# Nanobody replacements against a thioredoxin-like protein from Haliotis

Target, the Haliotis thioredoxin-like protein: MQMLTTKAGFDQALASSAGLVVVFFTADWSGPCRMMKPEAELMATKYSNVAFFMVNVDENSDTAEKCKIEGLPTFKFYKNGTEVDSLVGASGAGFEDKITHNQ

Starting nanobody, numbered sequentially rather than by an antibody scheme: QVQLQESGGGLVQPGGSLRLSCAASGRTSGLLSMSWFRQAPGKEREFVAVAFANTRLTFYADSVQGRFTVSRDDAKNTVYLQMNSLKPEDTAVYYCAILIRINPDTYEYYWGQGTQVTVSA

Backbone model:
Amino acid sequence: MQMLTTKAGFDQALASSAGLVVVFFTADWSGPCRMMKPEAELMATKYSNVAFFMVNVDENSDTAEKCKIEGLPTFKFYKNGTEVDSLVGASGAGFEDKITHNQ
Amino acid sequence: QVQLQESGGGLVQPGGSLRLSCAASGRTSGLLSMSWFRQAPGKEREFVAVAFANTRLTFYADSVQGRFTVSRDDAKNTVYLQMNSLKPEDTAVYYCAILIRINPDTYEYYWGQGTQVTVSA
Repeated sequence: MQMLTTKAGFDQALASSAGLVVVFFTADWSGPCRMMKPEAELMATKYSNVAFFMVNVDENSDTAEKCKIEGLPTFKFYKNGTEVDSLVGASGAGFEDKITHNQ
Repeated sequence: QVQLQESGGGLVQPGGSLRLSCAASGRTSGLLSMSWFRQAPGKEREFVAVAFANTRLTFYADSVQGRFTVSRDDAKNTVYLQMNSLKPEDTAVYYCAILIRINPDTYEYYWGQGTQVTVSA
């Protein structure tokens, strides 16, 4: 999964993606994020038609603020540059359900 | 090249309050965040709270959410941790940490010496 390190890179990733975009908001100090990272990487492999990205809130806090991230992990789901769903918390089954629902 | 000065620790009864502060001095260009971690005896150091240099975002560990408040004074390069409703489980050495971008691809934590907080009946 590609790390989006700037707000501009985040905006460009959403604008240049044709289908479902999933953004994983993470931090190295978050245990739940460490648990969910392998799950997110598995989903990125399983759903190759879905674009998966990461934002580290320590490196890219202005993107996290703009997206109104209030807890970690958070997964945001986008189509055509517009948020269509979100998931807060470490739930592997919930994550996959959201991917399939929003494809 | 960066020095962190922590203060405000001590002994307090359950339900009590303490306010920690940590002033950063020296070279702080590239500052990304100021944060608090803690380490109880026999446990690994754990995250407590973070405040960011360029946003109003704050994050908290679940165990302290609603009881602790992190804040910054940008003019003094100082971070505070207001700890309310303290519990014996909050007993730990509290460390201040700052995260500084060294290069476009690299950032590092710098750590204070720690201040002891003891919550006992």

All structures and binding effects described here were computed, and none were measured.

## V50M

V50, in the binder's CDR2, rested against target W29. Once it became methionine, the predicted interaction was severely undermined, and the starting design remained the incumbent. The mutant had no reliable pose. Methionine is also hydrophobic but reaches further than valine, and probably overfilled the space beside the tryptophan.

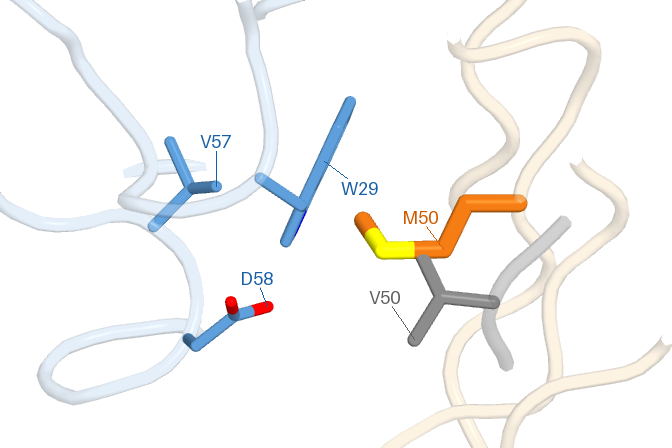
V50M near target W29, V57 and D58, with the old side chain gray, the new one orange and target residues blue, as in all close-ups. In every panel, a dashed line is a polar contact in that particular model; the description keeps to bonds found in a majority of the models.

## L57K

L57, in CDR2, lay against A64 and E65 on a target helix. On this prediction, L57K would make binding much weaker. No dependable pose emerged. Although lysine could in principle pair with E65, a flexible, charged chain was probably a poor substitute for leucine's nonpolar cover over A64.

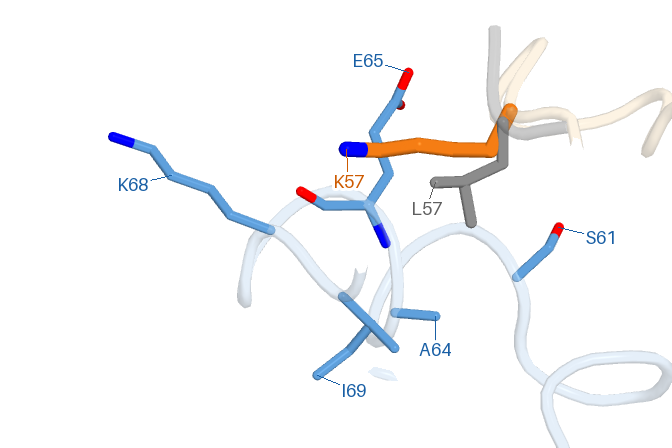
L57K overlaid on the incumbent's pose, with target S61, A64, E65, K68 and I69.

## L57I

Isoleucine next replaced the same leucine over target A64 and E65. Bearing L57I, the binder was predicted to bind less strongly. Both contacts survived, so they did not explain the decline. Isoleucine branches closer to the backbone and may have fitted the helix surface less well.

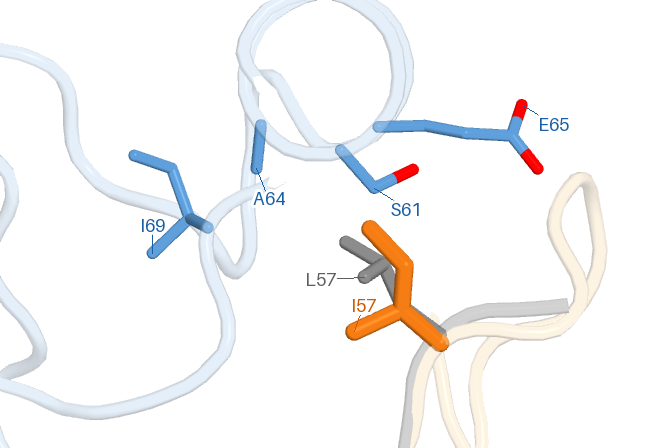
L57I with target S61, A64, E65 and I69.

## L57G

L57G removed the side chain that met target A64 and E65. The computed outcome against the incumbent was strongly negative, and the mutant could not be placed with confidence. Glycine presumably gave up the packing while also loosening CDR2.

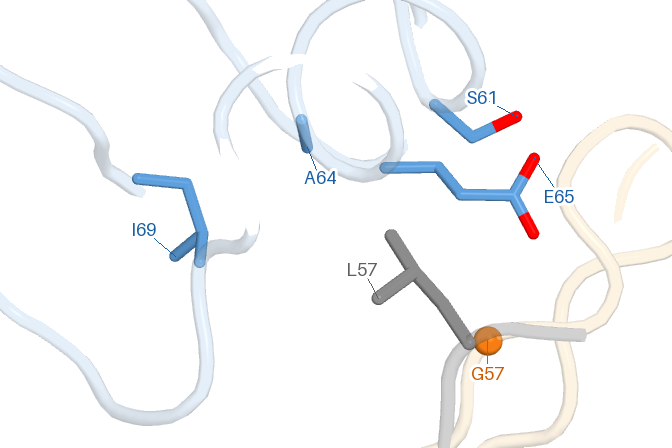
L57G overlaid on the incumbent's pose, with target S61, A64, E65 and I69.

## R101V

R101, in CDR3, only grazed target E59. With valine there, the modelled interaction was badly undermined, and the pose became uncertain. So light a contact did not account for the loss, but charge acts at a distance, and arginine may have helped attract the acidic patch around E59.

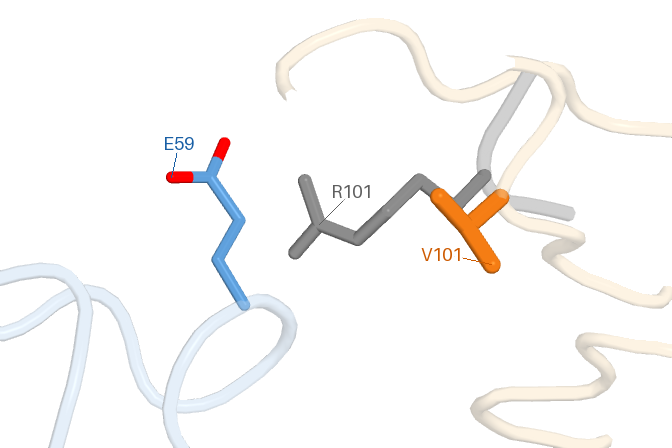
R101V with target E59.

## Y107W

Y107, in CDR3, packed against target E59 and hydrogen-bonded to it. The prediction was that Y107W would weaken binding. Tryptophan kept the packing but lost the hydrogen bond, suggesting that a polar partner for the carboxylate mattered more than a larger ring.

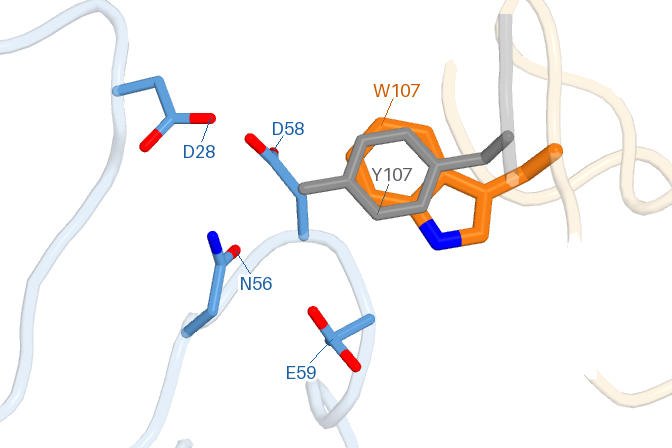
Y107W with target D28, N56, D58 and E59.

## L32F

L32, in CDR1, made marginal contact with target D58. Carrying L32F, the binder was expected to bind far less strongly, and it had no credible pose. The old contact said little about why, though the rigid ring may have crowded D58 or the neighboring binder loops.

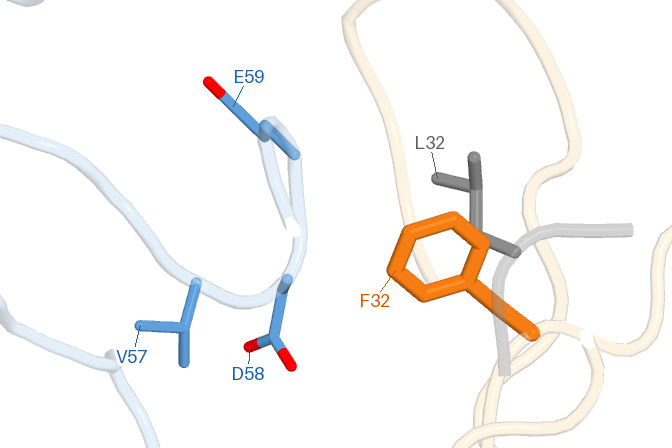
L32F with target V57, D58 and E59.

## L57Y

L57Y put an aromatic ring where leucine met target A64 and E65. Compared with the incumbent, the computed effect was strongly negative, with no trustworthy pose. Tyrosine was probably too bulky. Together with the lysine, isoleucine and glycine mutants, it suggested a site suited to leucine's particular size and shape.

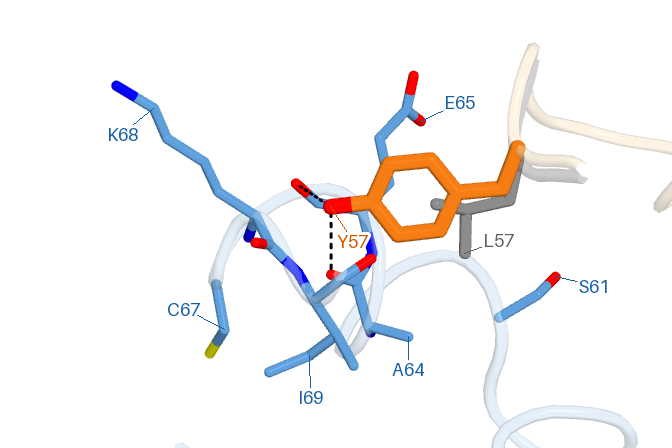
L57Y with target S61, A64, E65, C67, K68 and I69.

## I100L

I100, in CDR3, had no persistent contact with the target. Once it became leucine, the predicted interaction was strengthened, and this mutant became the incumbent. L100 made no lasting contact either, so the interface did not explain the gain. Moving the branch away from the backbone may have helped CDR3 settle into a useful shape.

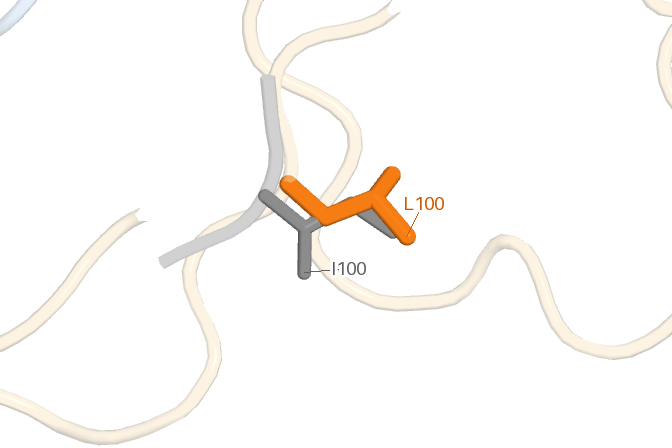
I100L, with no target residue close enough to be drawn.

## Y109F

Y109, in CDR3, brushed target W29 and D58. On this prediction, Y109F would leave binding much weaker than in the I100L incumbent. The mutant had no well-defined pose. Only a hydroxyl had been removed, so that group may have supported the loop or the polar edge of the interface in a way the faint contacts did not reveal.

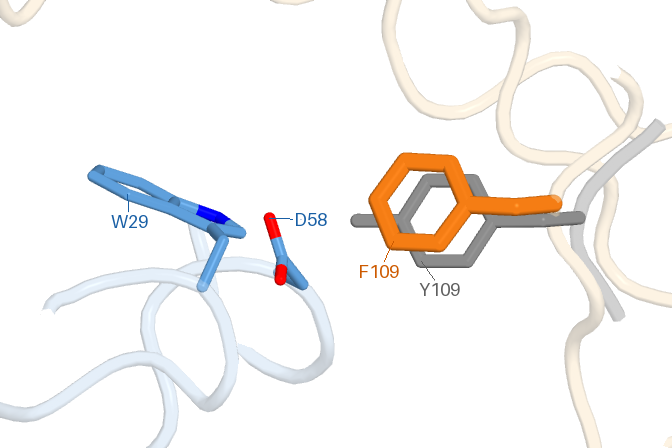
Y109F with target W29 and D58.

## T55F

T55, in CDR2, sat against S61 and E65 on the target helix. With T55F, the binder was modelled as binding far less strongly, and no convincing pose was found. A large nonpolar ring was probably hard to accommodate so close to this polar surface.

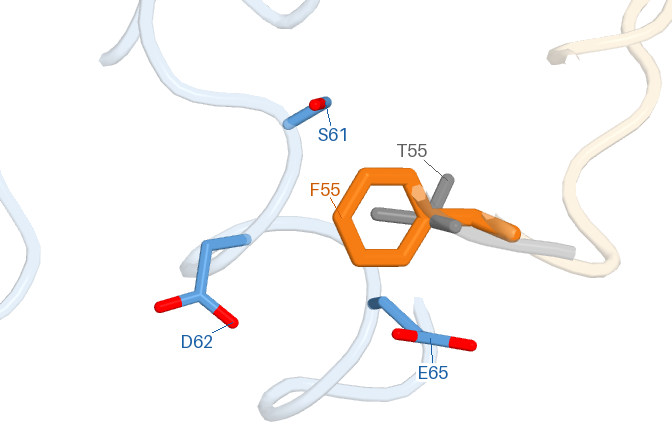
T55F with target S61, D62 and E65.

## Y107R

In the incumbent, binder Y107 packed against target E59, now without the hydrogen bond. The computed outcome of Y107R was positive, and the mutant became the incumbent, carrying I100L with it. R107 formed salt bridges with target D28 and E59, and binder R101 gained its own with E59. Arginine's reach and positive charge likely suited these clustered carboxylates better than tyrosine or tryptophan did.

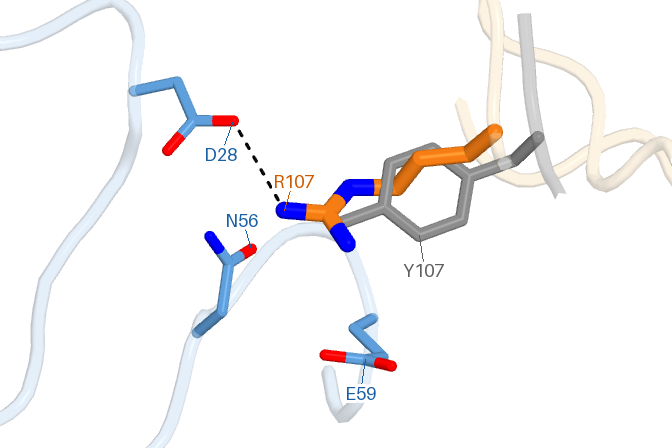
Y107R with target D28, N56 and E59.

## Y109E

Glutamate replaced binder Y109, which lightly touched target W29 and D58. After this replacement, the predicted interaction was greatly undermined. Binder E109 held no consistent target contact, and its charge may have been repelled by D58. Since phenylalanine had also fared poorly, the position seemed to need tyrosine's ring and hydroxyl together.

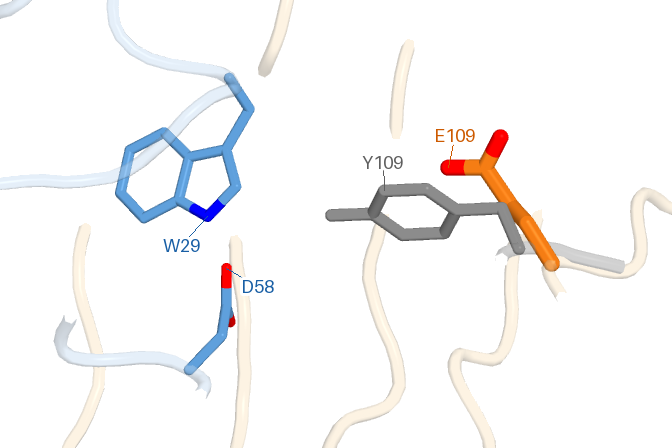
Y109E with target W29 and D58.

## F59N

F59, in the binder's CDR2, packed against target W29, V57 and the loop of I69, E70, G71 and L72. F59N was predicted to make binding much weaker, and the pose could no longer be trusted. A small polar amide probably could not fill this broad, largely nonpolar site.

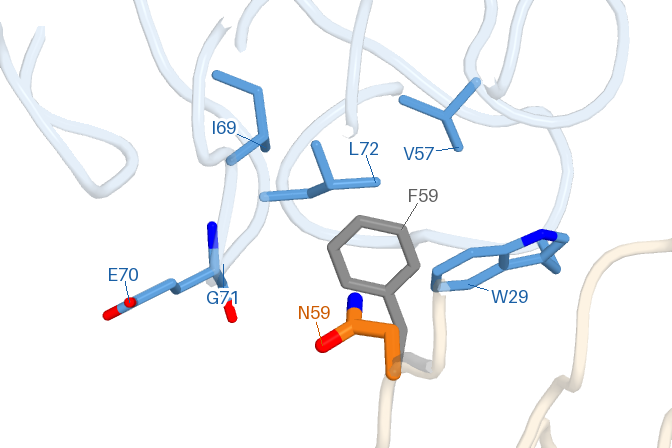
F59N overlaid on the incumbent's pose, with target W29, V57, I69, E70, G71 and L72.

## F59E

Glutamate then replaced binder F59 between target W29, V57 and the I69–L72 loop. Bearing F59E, the binder was expected to bind far less strongly, again without a reliable pose. Like asparagine, glutamate lacked the ring's packing surface, and burying a negative charge near target E70 likely added a further cost.

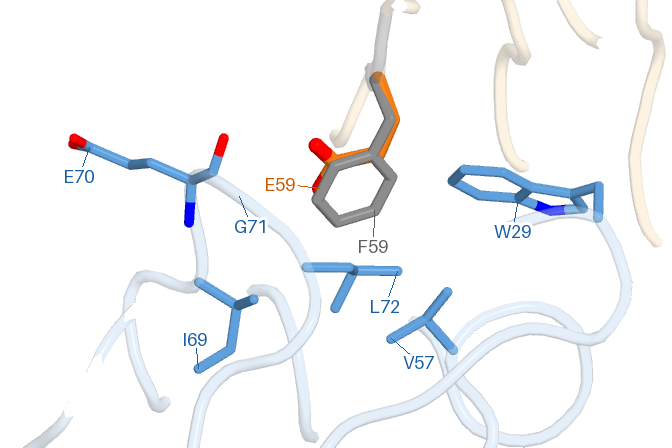
F59E overlaid on the incumbent's pose, with target W29, V57, I69, E70, G71 and L72.

## L99F

L99, in CDR3, rested on target D58. Set against the incumbent, L99F was computed to be strongly negative for binding. F99 still met D58, but the salt bridges from binder R101 to target E59 and from binder R107 to target D28 disappeared, while R107 gained packing against E59. The larger ring probably shifted CDR3 enough to misalign the arginines.

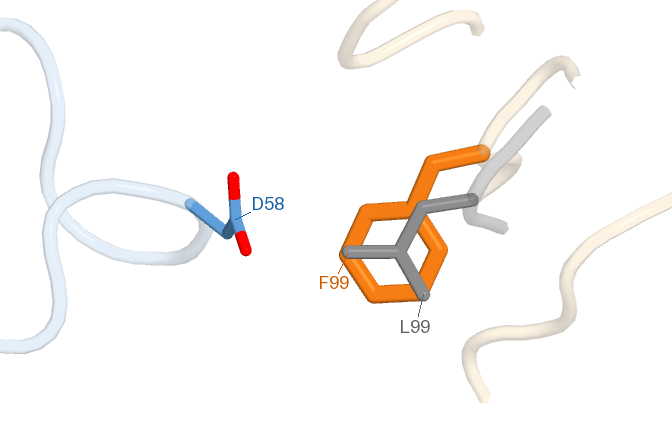
L99F with target D58.

## F52R

F52, in CDR2, lay across target V57, D58 and S61. Once it became arginine, the modelled interaction was severely undermined, and no settled pose remained. The nearby aspartate was apparently not enough to justify a positive charge, probably because the site depended on a flat ring covering V57.

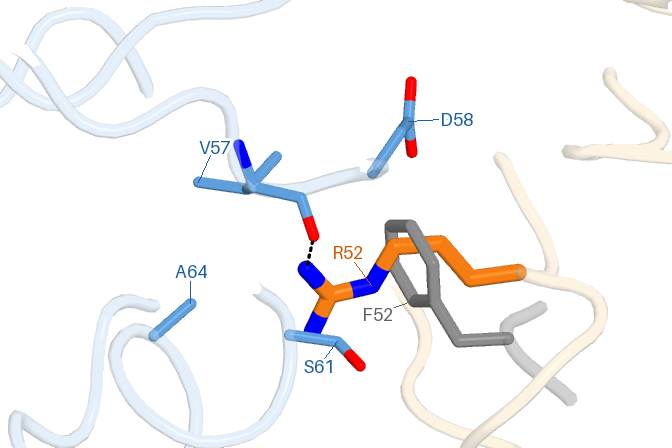
F52R with target V57, D58, S61 and A64.

## F52Y

F52Y added a hydroxyl to the binder ring lying on target V57, D58 and S61. On this prediction it would make binding stronger, and the mutant became the incumbent, retaining I100L and Y107R. Y52 kept all three packing contacts and added hydrogen bonds to target W29 and D58. Unlike arginine, tyrosine seemed to supply a polar partner without sacrificing the aromatic fit.

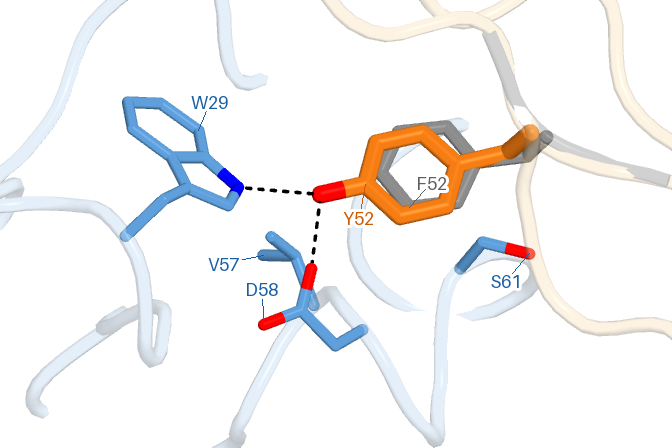
F52Y with target W29, V57, D58 and S61.

## T55S

Binder T55 now touched target S61, D62 and E65. With T55S, the binder was predicted to bind with essentially unchanged strength, and the incumbent was kept. Serine lost the D62 contact, still packed against S61 and E65, and hydrogen-bonded to S61, while binder L57 regained contact with E65. These changes may have offset one another. Unlike phenylalanine, either small hydroxyl-bearing residue appeared to fit.

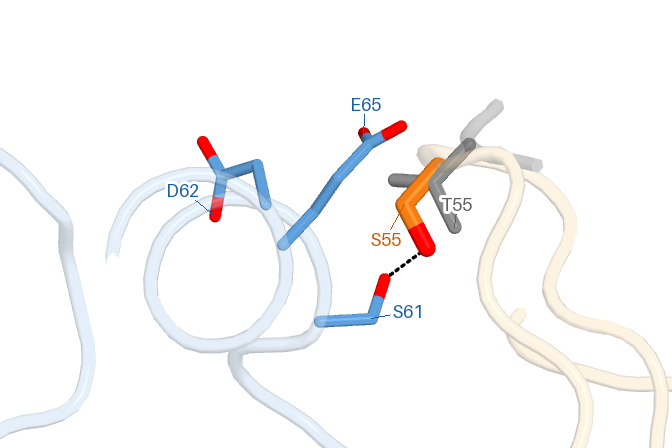
T55S with target S61, D62 and E65.

## The design with F52Y, I100L and Y107R

The best design overall combined these three replacements. Its predicted binding was far better than that of the starting nanobody, and its interface was modelled with confidence.

Final sequence: QVQLQESGGGLVQPGGSLRLSCAASGRTSGLLSMSWFRQAPGKEREFVAVAYANTRLTFYADSVQGRFTVSRDDAKNTVYLQMNSLKPEDTAVYYCAILLRINPDTREYYWGQGTQVTVSA

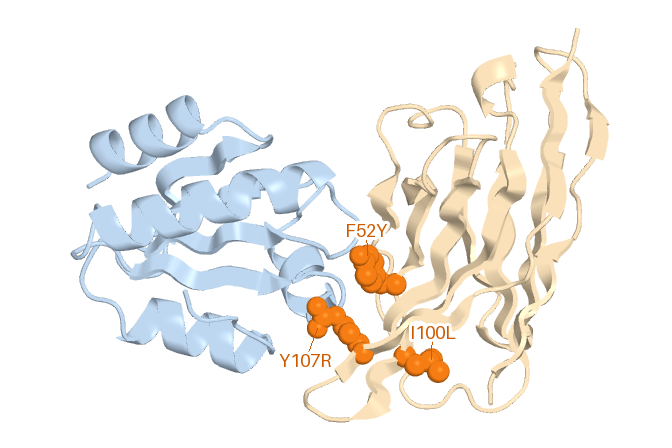
The final complex, with the target pale blue, the binder pale orange and side chains that differ from the start as orange spheres.

## What the predictions favor

The predictions favored a closely fitted hydrophobic surround for target W29, supplied by binder F37, F47, V50 and F59. The framework pair, F37 and F47, was never varied. Position 50 preferred compact valine, and the ring at 59 extended the packing across target V57 and I69–L72. At binder position 52, tyrosine offered both aromatic packing and hydrogen bonds to target W29 and D58.

Along the target helix, the preference was for threonine or serine at binder position 55 and leucine at 57, with the backbone of binder R56 hydrogen-bonding to target E65. The acidic D28 and E59 of the target favored arginines at binder positions 101 and 107. Around those arginines, leucines at 99 and 100 and tyrosine at 109 did best, even though 100 and 109 had little or no direct contact.

The predictions argued against extra bulk at binder positions 32, 50, 55, 57 and 99, against trading the ring at 59 for a polar or acidic group, and against disturbing R101 or Y109. Positive charge helped where it reached the D28 and E59 carboxylates, but was disfavored at binder positions 52 and 57, where it displaced hydrophobic packing.